The target is acylphosphatase from Apilactobacillus.

Target sequence: MSNKSINVIVKGIVQGVGYRVTVKRIANELNIVGTVQNLKNGNVKIVAAGNSNKIEKFITLIKNNPTPFSKVDDISIESNYQNNNKYSDFKIII

Starting antibody Fv, with heavy (HC) and light (LC) chains each numbered sequentially: VH: EVQLVQSGAEVKKPGASVKVSCKASGYTFTSHVIHWVRQAPGQGLEWIGGILIILDTTVYRRKFQGRVTMTADTSTSTVYMELSSLRSEDTAVYYCARPGKLDFIDVWGQGTLVTVSS VL: DVQVTQSPSSLSASVGDRVTITCRSSQSDKYYDVIATLSWYLHKPGKAPQLLIYEASTRASGVPDRFSGSGSGTDFTLTISSLQPEDFATYYCMQFDYAPITFGQGTKVEIK

In silico complex, binder last:
């Protein structure tokens, strides 16, 4: 099983709507480590590392039905192999 | 400073409606969910629903669907919760609340007592 | 819908006592990890609820060390290691799935 590490920018109505807490809940369920934070421009940045299959499921879940109040308009994803082994848990950061 | 300030106590008869206001300050009003929670005498806290203004989205607990309406006035940064067909068991303190820095609910209004009596 | 059950519904204790309150969350078909969404609140009559613990075990800002949370899966515990006079209140656990939000029925901690 290969590990995968990604940086994600989420665009939409994603701040003040429970999105970060829900992302953390999904990450914990999937044994994914990293961070989630609100950006000043209204977007959310996610750093995620874990099993490749679990990362693919994570991407799907954070795009769809994340909370009844959120609306994801767009998601951009890039691989970041420097995130591997950087994190031991998943945290909301400010 | 983030603040939620609610309207004053109300006394109503069964079958009437009540509309409680929650005025927000110190943040971008339209982009945060406002939740409503109540506590009846001798009872625990009970979530009623929430509103997000920028998406025009409301979500109500199933128990209250059909009797509750949440609205907002962006010009006054005020959210309203209206509960209709009041019964004596609707007597409670009603709170508005919103998420804080870590997305957990930690900013609360002071509460509004609504008394329903014949 | 997620159900949250607290125990006990009330207890009597003296200043200095160790107090333990338990919370059990029912499971949701969608997600089983409630640690990220489990919080504890203190509520006194005439005041707004106060966040004590979030993410099952993390103290909110300004909350004294005597308050601790623990637990995993669906079973969670709030502990007050040495009860103080200001700690007589009703305590709620809350599962925060952002909608619905589900409170336990509360635990009233009374002076003996």

All structures and effects on binding described here are computational predictions, not measurements.

The first design, LC E55W in CDR-L2, is predicted to be damaging relative to the starting Fv, which remains the reference. The glutamate lies against target K24 and forms a salt bridge with it. Tryptophan cannot supply that charge, a plausible reason for the loss, although the variant cannot be placed reliably enough to read its contacts.

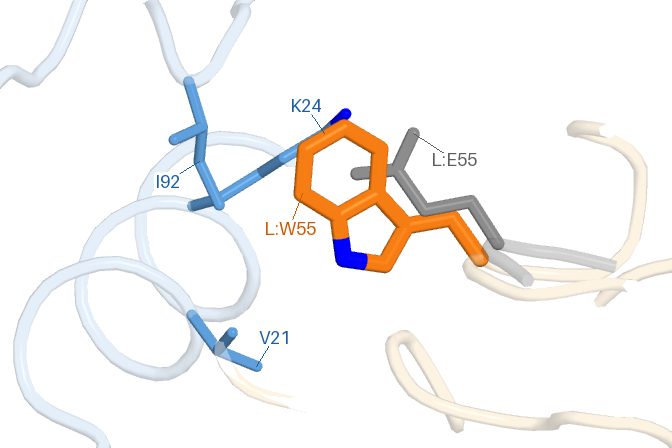
LC E55W overlaid on the earlier pose near target V21, K24 and I92, with the old side chain gray, the new one orange and target residues blue. The close-ups each come from a single predicted structure, whose polar contacts are dashed; the text goes by what most predictions agree on, which may be fewer bonds.

LC Y31E, in CDR-L1, is predicted to be neutral and is not kept. The tyrosine has a backbone hydrogen bond to target R25, whereas the glutamate only grazes target E29. In this pose, that bond seems to matter little.

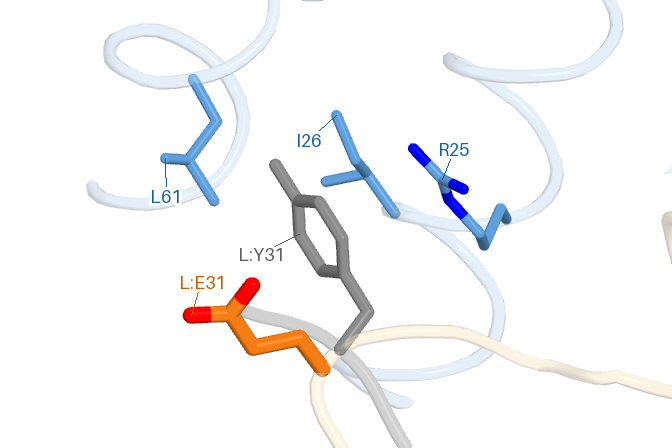
LC Y31E with target R25, I26 and L61.

With LC Y98G in CDR-L3, computed binding goes up sharply. Tyrosine and glycine alike only brush target V17, G18 and F69, but the antibody shifts on the target. HC H35 now meets target F69, HC L52 replaces HC I54 against target I13, and HC V33 leaves target V17. HC K101 trades its backbone hydrogen bond to target R20 for one to the backbone of target G16. Removing the ring probably lets the loops settle into a better arrangement. This design becomes the reference.

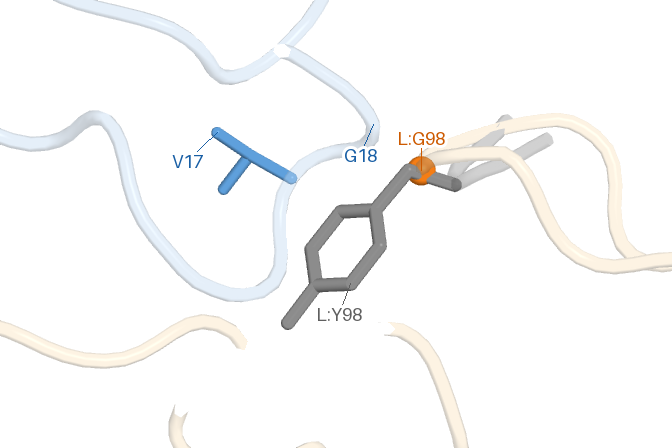
LC Y98G with target V17 and G18, the old binder overlaid on the new pose.

HC G100A in CDR-H3 is predicted to be tolerated, without a gain, so glycine stays. Glycine skims target Q15 and G16, and alanine only G16. Neighbouring HC K101 loses a hydrogen bond to the backbone of target K40, at no apparent cost.

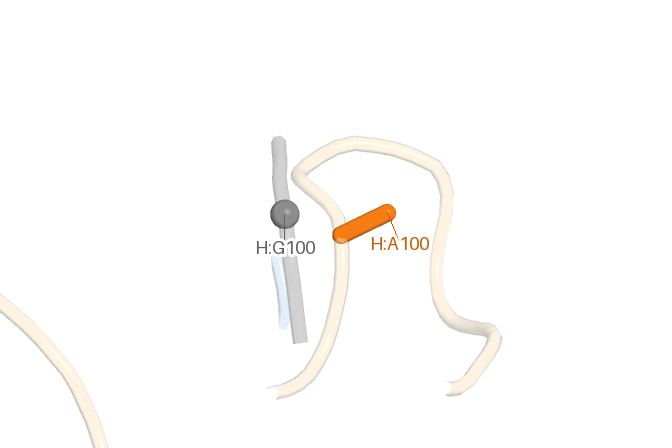
HC G100A, with no target residue near enough to draw.

Computed binding goes down steeply with LC D29I in CDR-L1. The aspartate rests against R25 on a target helix, where its negative charge suits the arginine. Isoleucine offers no such complement, which may explain the drop, but the variant has no dependable pose to confirm this.

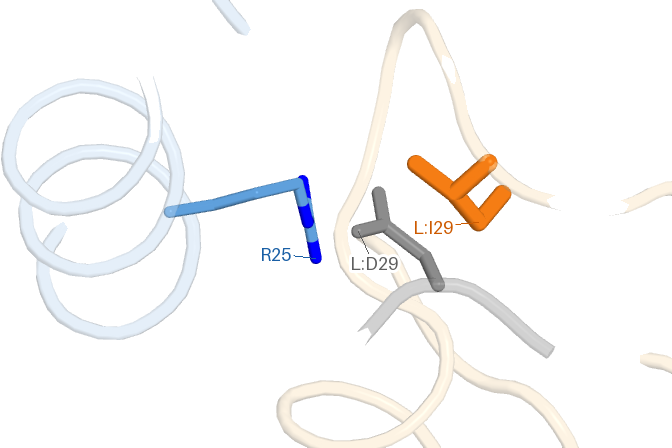
LC D29I beside target R25.

LC D33K, in the same loop, is predicted to be strongly deleterious. The aspartate packs against target K24 and forms a salt bridge, while the lysine hardly reaches it. The contact of LC Y31 with target N28 and the hydrogen bond from HC K101 to target K40 also disappear. Replacing an ion pair with two like charges is the likely problem.

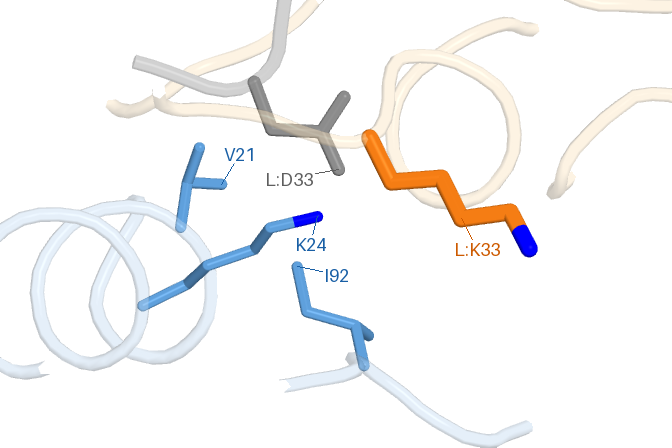
LC D33K with target V21, K24 and I92.

LC Y31F leaves computed binding essentially unchanged and is not adopted. In the current pose, the tyrosine lies across target R25, N28 and E29, with a backbone hydrogen bond to N28. Phenylalanine preserves all but the R25 contact, suggesting that the hydroxyl is dispensable.

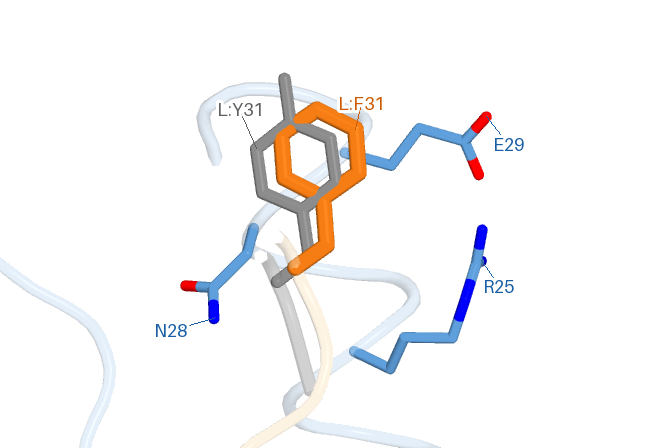
LC Y31F with target R25, N28 and E29.

In CDR-L3, LC D97F is predicted to be neutral, and the reference stands. This aspartate paired with target R25 in the starting Fv, but now has only glancing contact with target V17, G18 and V21. Phenylalanine likewise just skirts V17 and G18, so there seems little to lose or gain.

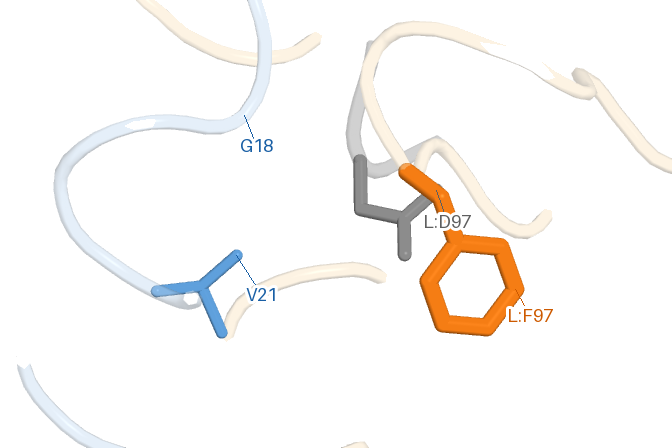
LC D97F near target G18 and V21.

LC D33G is predicted to be severely damaging. Glycine gives up the salt bridge and packing with target K24, leaving marginal contact with K24 and target I92. Elsewhere, HC D103 loses a hydrogen bond to the backbone of target V17, and LC Y31 comes off target E29. Since glycine and lysine both fare badly here, losing the carboxylate is a better explanation than repulsion alone.

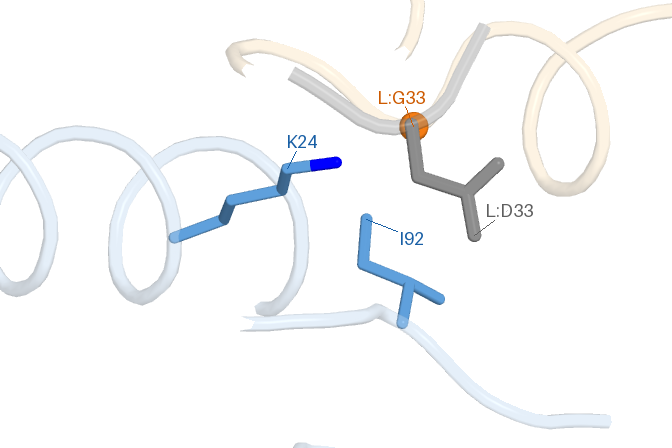
LC D33G with target K24 and I92, the old binder overlaid on the new pose.

With HC L52Y in CDR-H2, computed binding goes down markedly. Leucine sits against target I13 and F69; tyrosine keeps both and adds target V17, while HC L102 reaches target I94. However, HC H35 leaves F69, and HC K101 loses its hydrogen bonds to the target backbone at G16 and K40. The larger ring appears to make its own contacts at the expense of more useful ones.

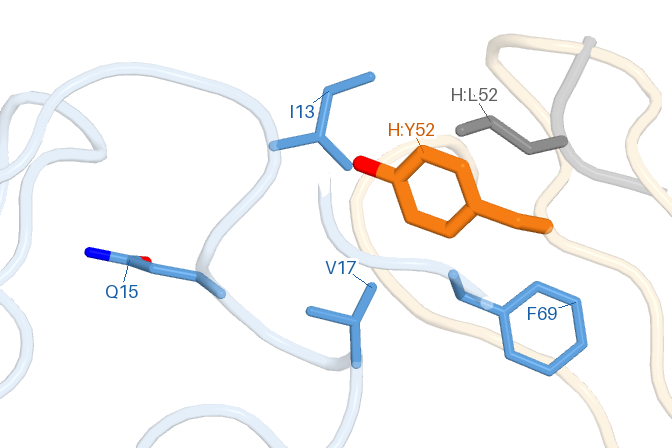
HC L52Y among target I13, Q15, V17 and F69.

The CDR-H3 substitution HC P99H is predicted to be tolerated but no better, and is set aside. Histidine packs against target G16, which proline only grazes, and HC I54 and L55 take over from HC L52 on target I13. The loss of contacts between HC H35 and target F69, and between HC K101 and target K40, may offset those gains.

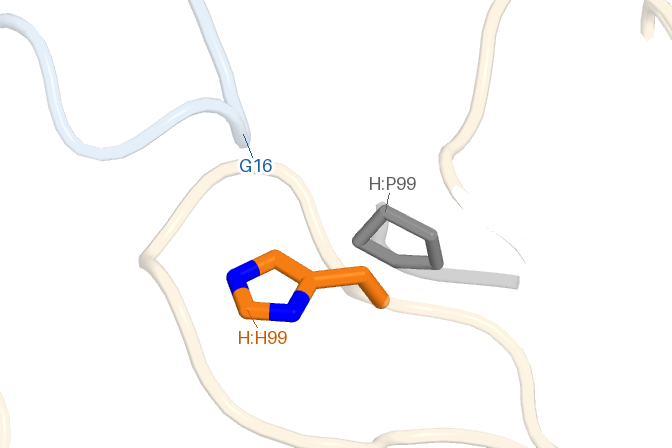
HC P99H beside target G16.

HC G100S is predicted to be beneficial and joins LC Y98G in the reference. Like alanine, serine retains only the faint contact with target G16, not Q15, and the hydrogen bond from HC K101 to target K40 is lost. The comparison with alanine points to the hydroxyl, but the contacts do not explain the gain.

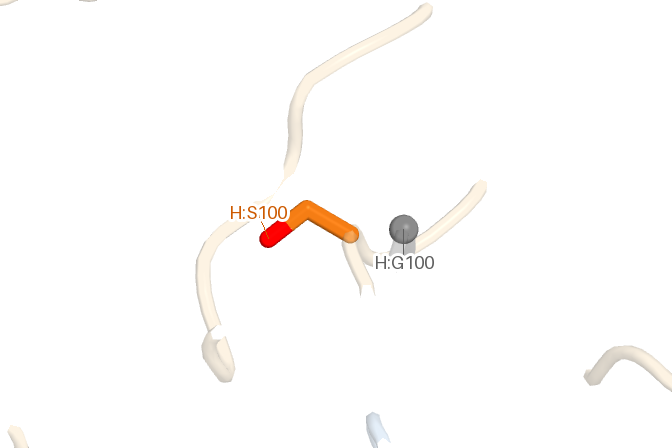
HC G100S, with no target residue near enough to draw.

Further along CDR-H3, HC L102S makes no appreciable difference to computed binding, so leucine is retained. Its backbone hydrogen bond to target R20 gives way to light contact between serine and target R20 and N38. The large aliphatic side chain appears unnecessary here.

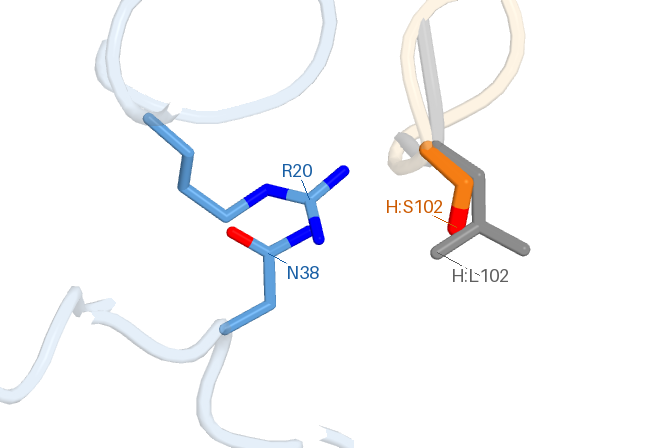
HC L102S with target R20 and N38.

HC H35W, in CDR-H1, is predicted to be highly deleterious. Histidine rests on target F69, whereas tryptophan scarcely meets it. HC T57 also loses F69 and LC A36 loses target V21, although LC F96 picks up target V17 and G18. The indole is probably too bulky for the cluster of side chains around F69.

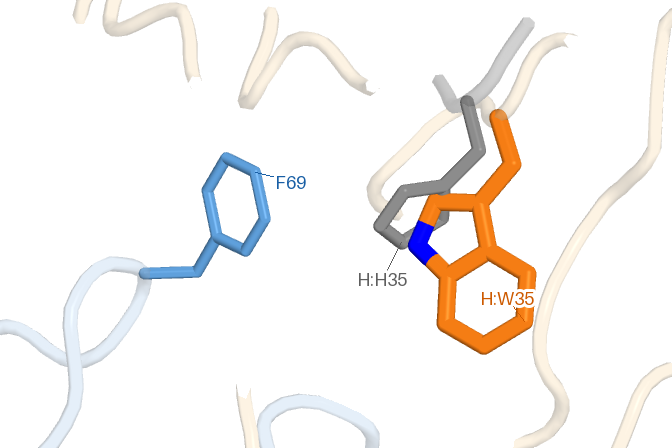
HC H35W beside target F69.

For LC Y31D, computed binding goes down. Aspartate still touches target N28, but gives up the backbone hydrogen bond to it and the packing against target R25 and E29. LC D29 loses its contact and salt bridge with R25, and LC A36 leaves target V21, while LC F96 gains target G16. A short acid may support this loop less well than either aromatic ring. Glutamate was predicted to be neutral, albeit before the pose shifted, so charge alone is a doubtful explanation.

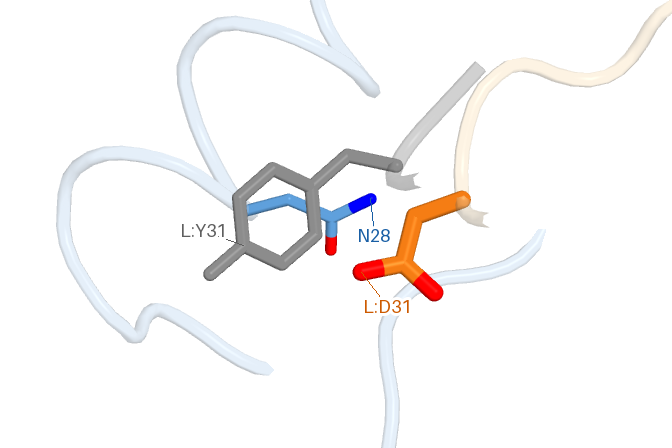
LC Y31D with target N28, the old binder overlaid on the new pose.

HC T57V in CDR-H2 is predicted to be neutral and is not carried forward. Threonine and valine are similar in shape and both lean on target F69, so shape seems to count for more than the hydroxyl.

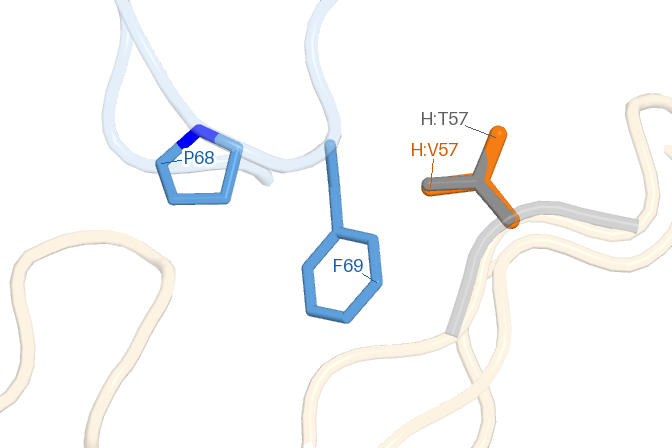
HC T57V with target P68 and F69.

HC L52A is predicted to be advantageous and enters the reference. Alanine keeps leucine's contact with target F69 but no longer reaches target I13. Across the interface, LC F96 gains target G16 and LC A36 loses target V21. Taken with the tyrosine result, this suggests that less bulk here lets the surrounding loops fit better.

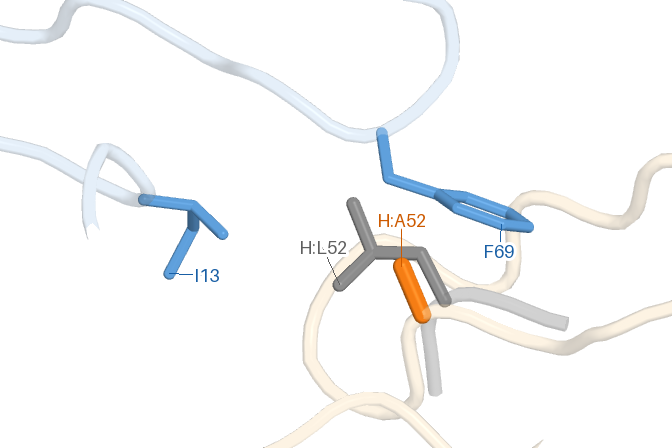
HC L52A with target I13 and F69.

The best design overall combines LC Y98G, HC G100S and HC L52A. It is predicted to bind far better than the starting Fv, and its interface is modelled with confidence.

Final sequence: VH: EVQLVQSGAEVKKPGASVKVSCKASGYTFTSHVIHWVRQAPGQGLEWIGGIAIILDTTVYRRKFQGRVTMTADTSTSTVYMELSSLRSEDTAVYYCARPSKLDFIDVWGQGTLVTVSS VL: DVQVTQSPSSLSASVGDRVTITCRSSQSDKYYDVIATLSWYLHKPGKAPQLLIYEASTRASGVPDRFSGSGSGTDFTLTISSLQPEDFATYYCMQFDGAPITFGQGTKVEIK

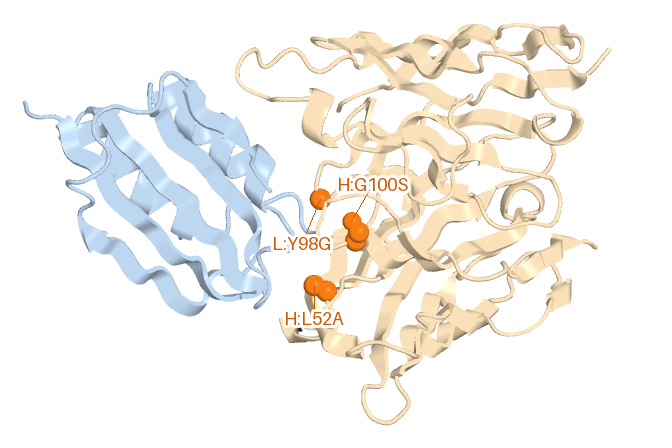
The whole final complex, with the target pale blue, the binder pale orange and side chains that differ from the start as orange spheres.

The predictions favor a binder that meets the target's basic helix with acids: LC D29 against target R25 and LC D33 against target K24. Beside them, an aromatic ring at LC 31 suits target N28 and E29, while LC Y32 and T37 cover target V21. Target F69 is enclosed by small to medium side chains, namely HC V33, H35, A52, T57 and V59 and LC A99, with HC I54 and L55 on target I13. HC K101 and D103 hydrogen-bond to the target backbone between G16 and G18, and D103 pairs with target R20, though neither binder residue is tested by substitution.

Computed binding is best with glycine at LC 98, serine at HC 100 and alanine at HC 52. The predictions argue against removing the acids at LC 29 or 33, placing aspartate at LC 31, crowding HC 35 or 52 with large aromatic rings and, at least in the starting pose, replacing LC E55 with tryptophan.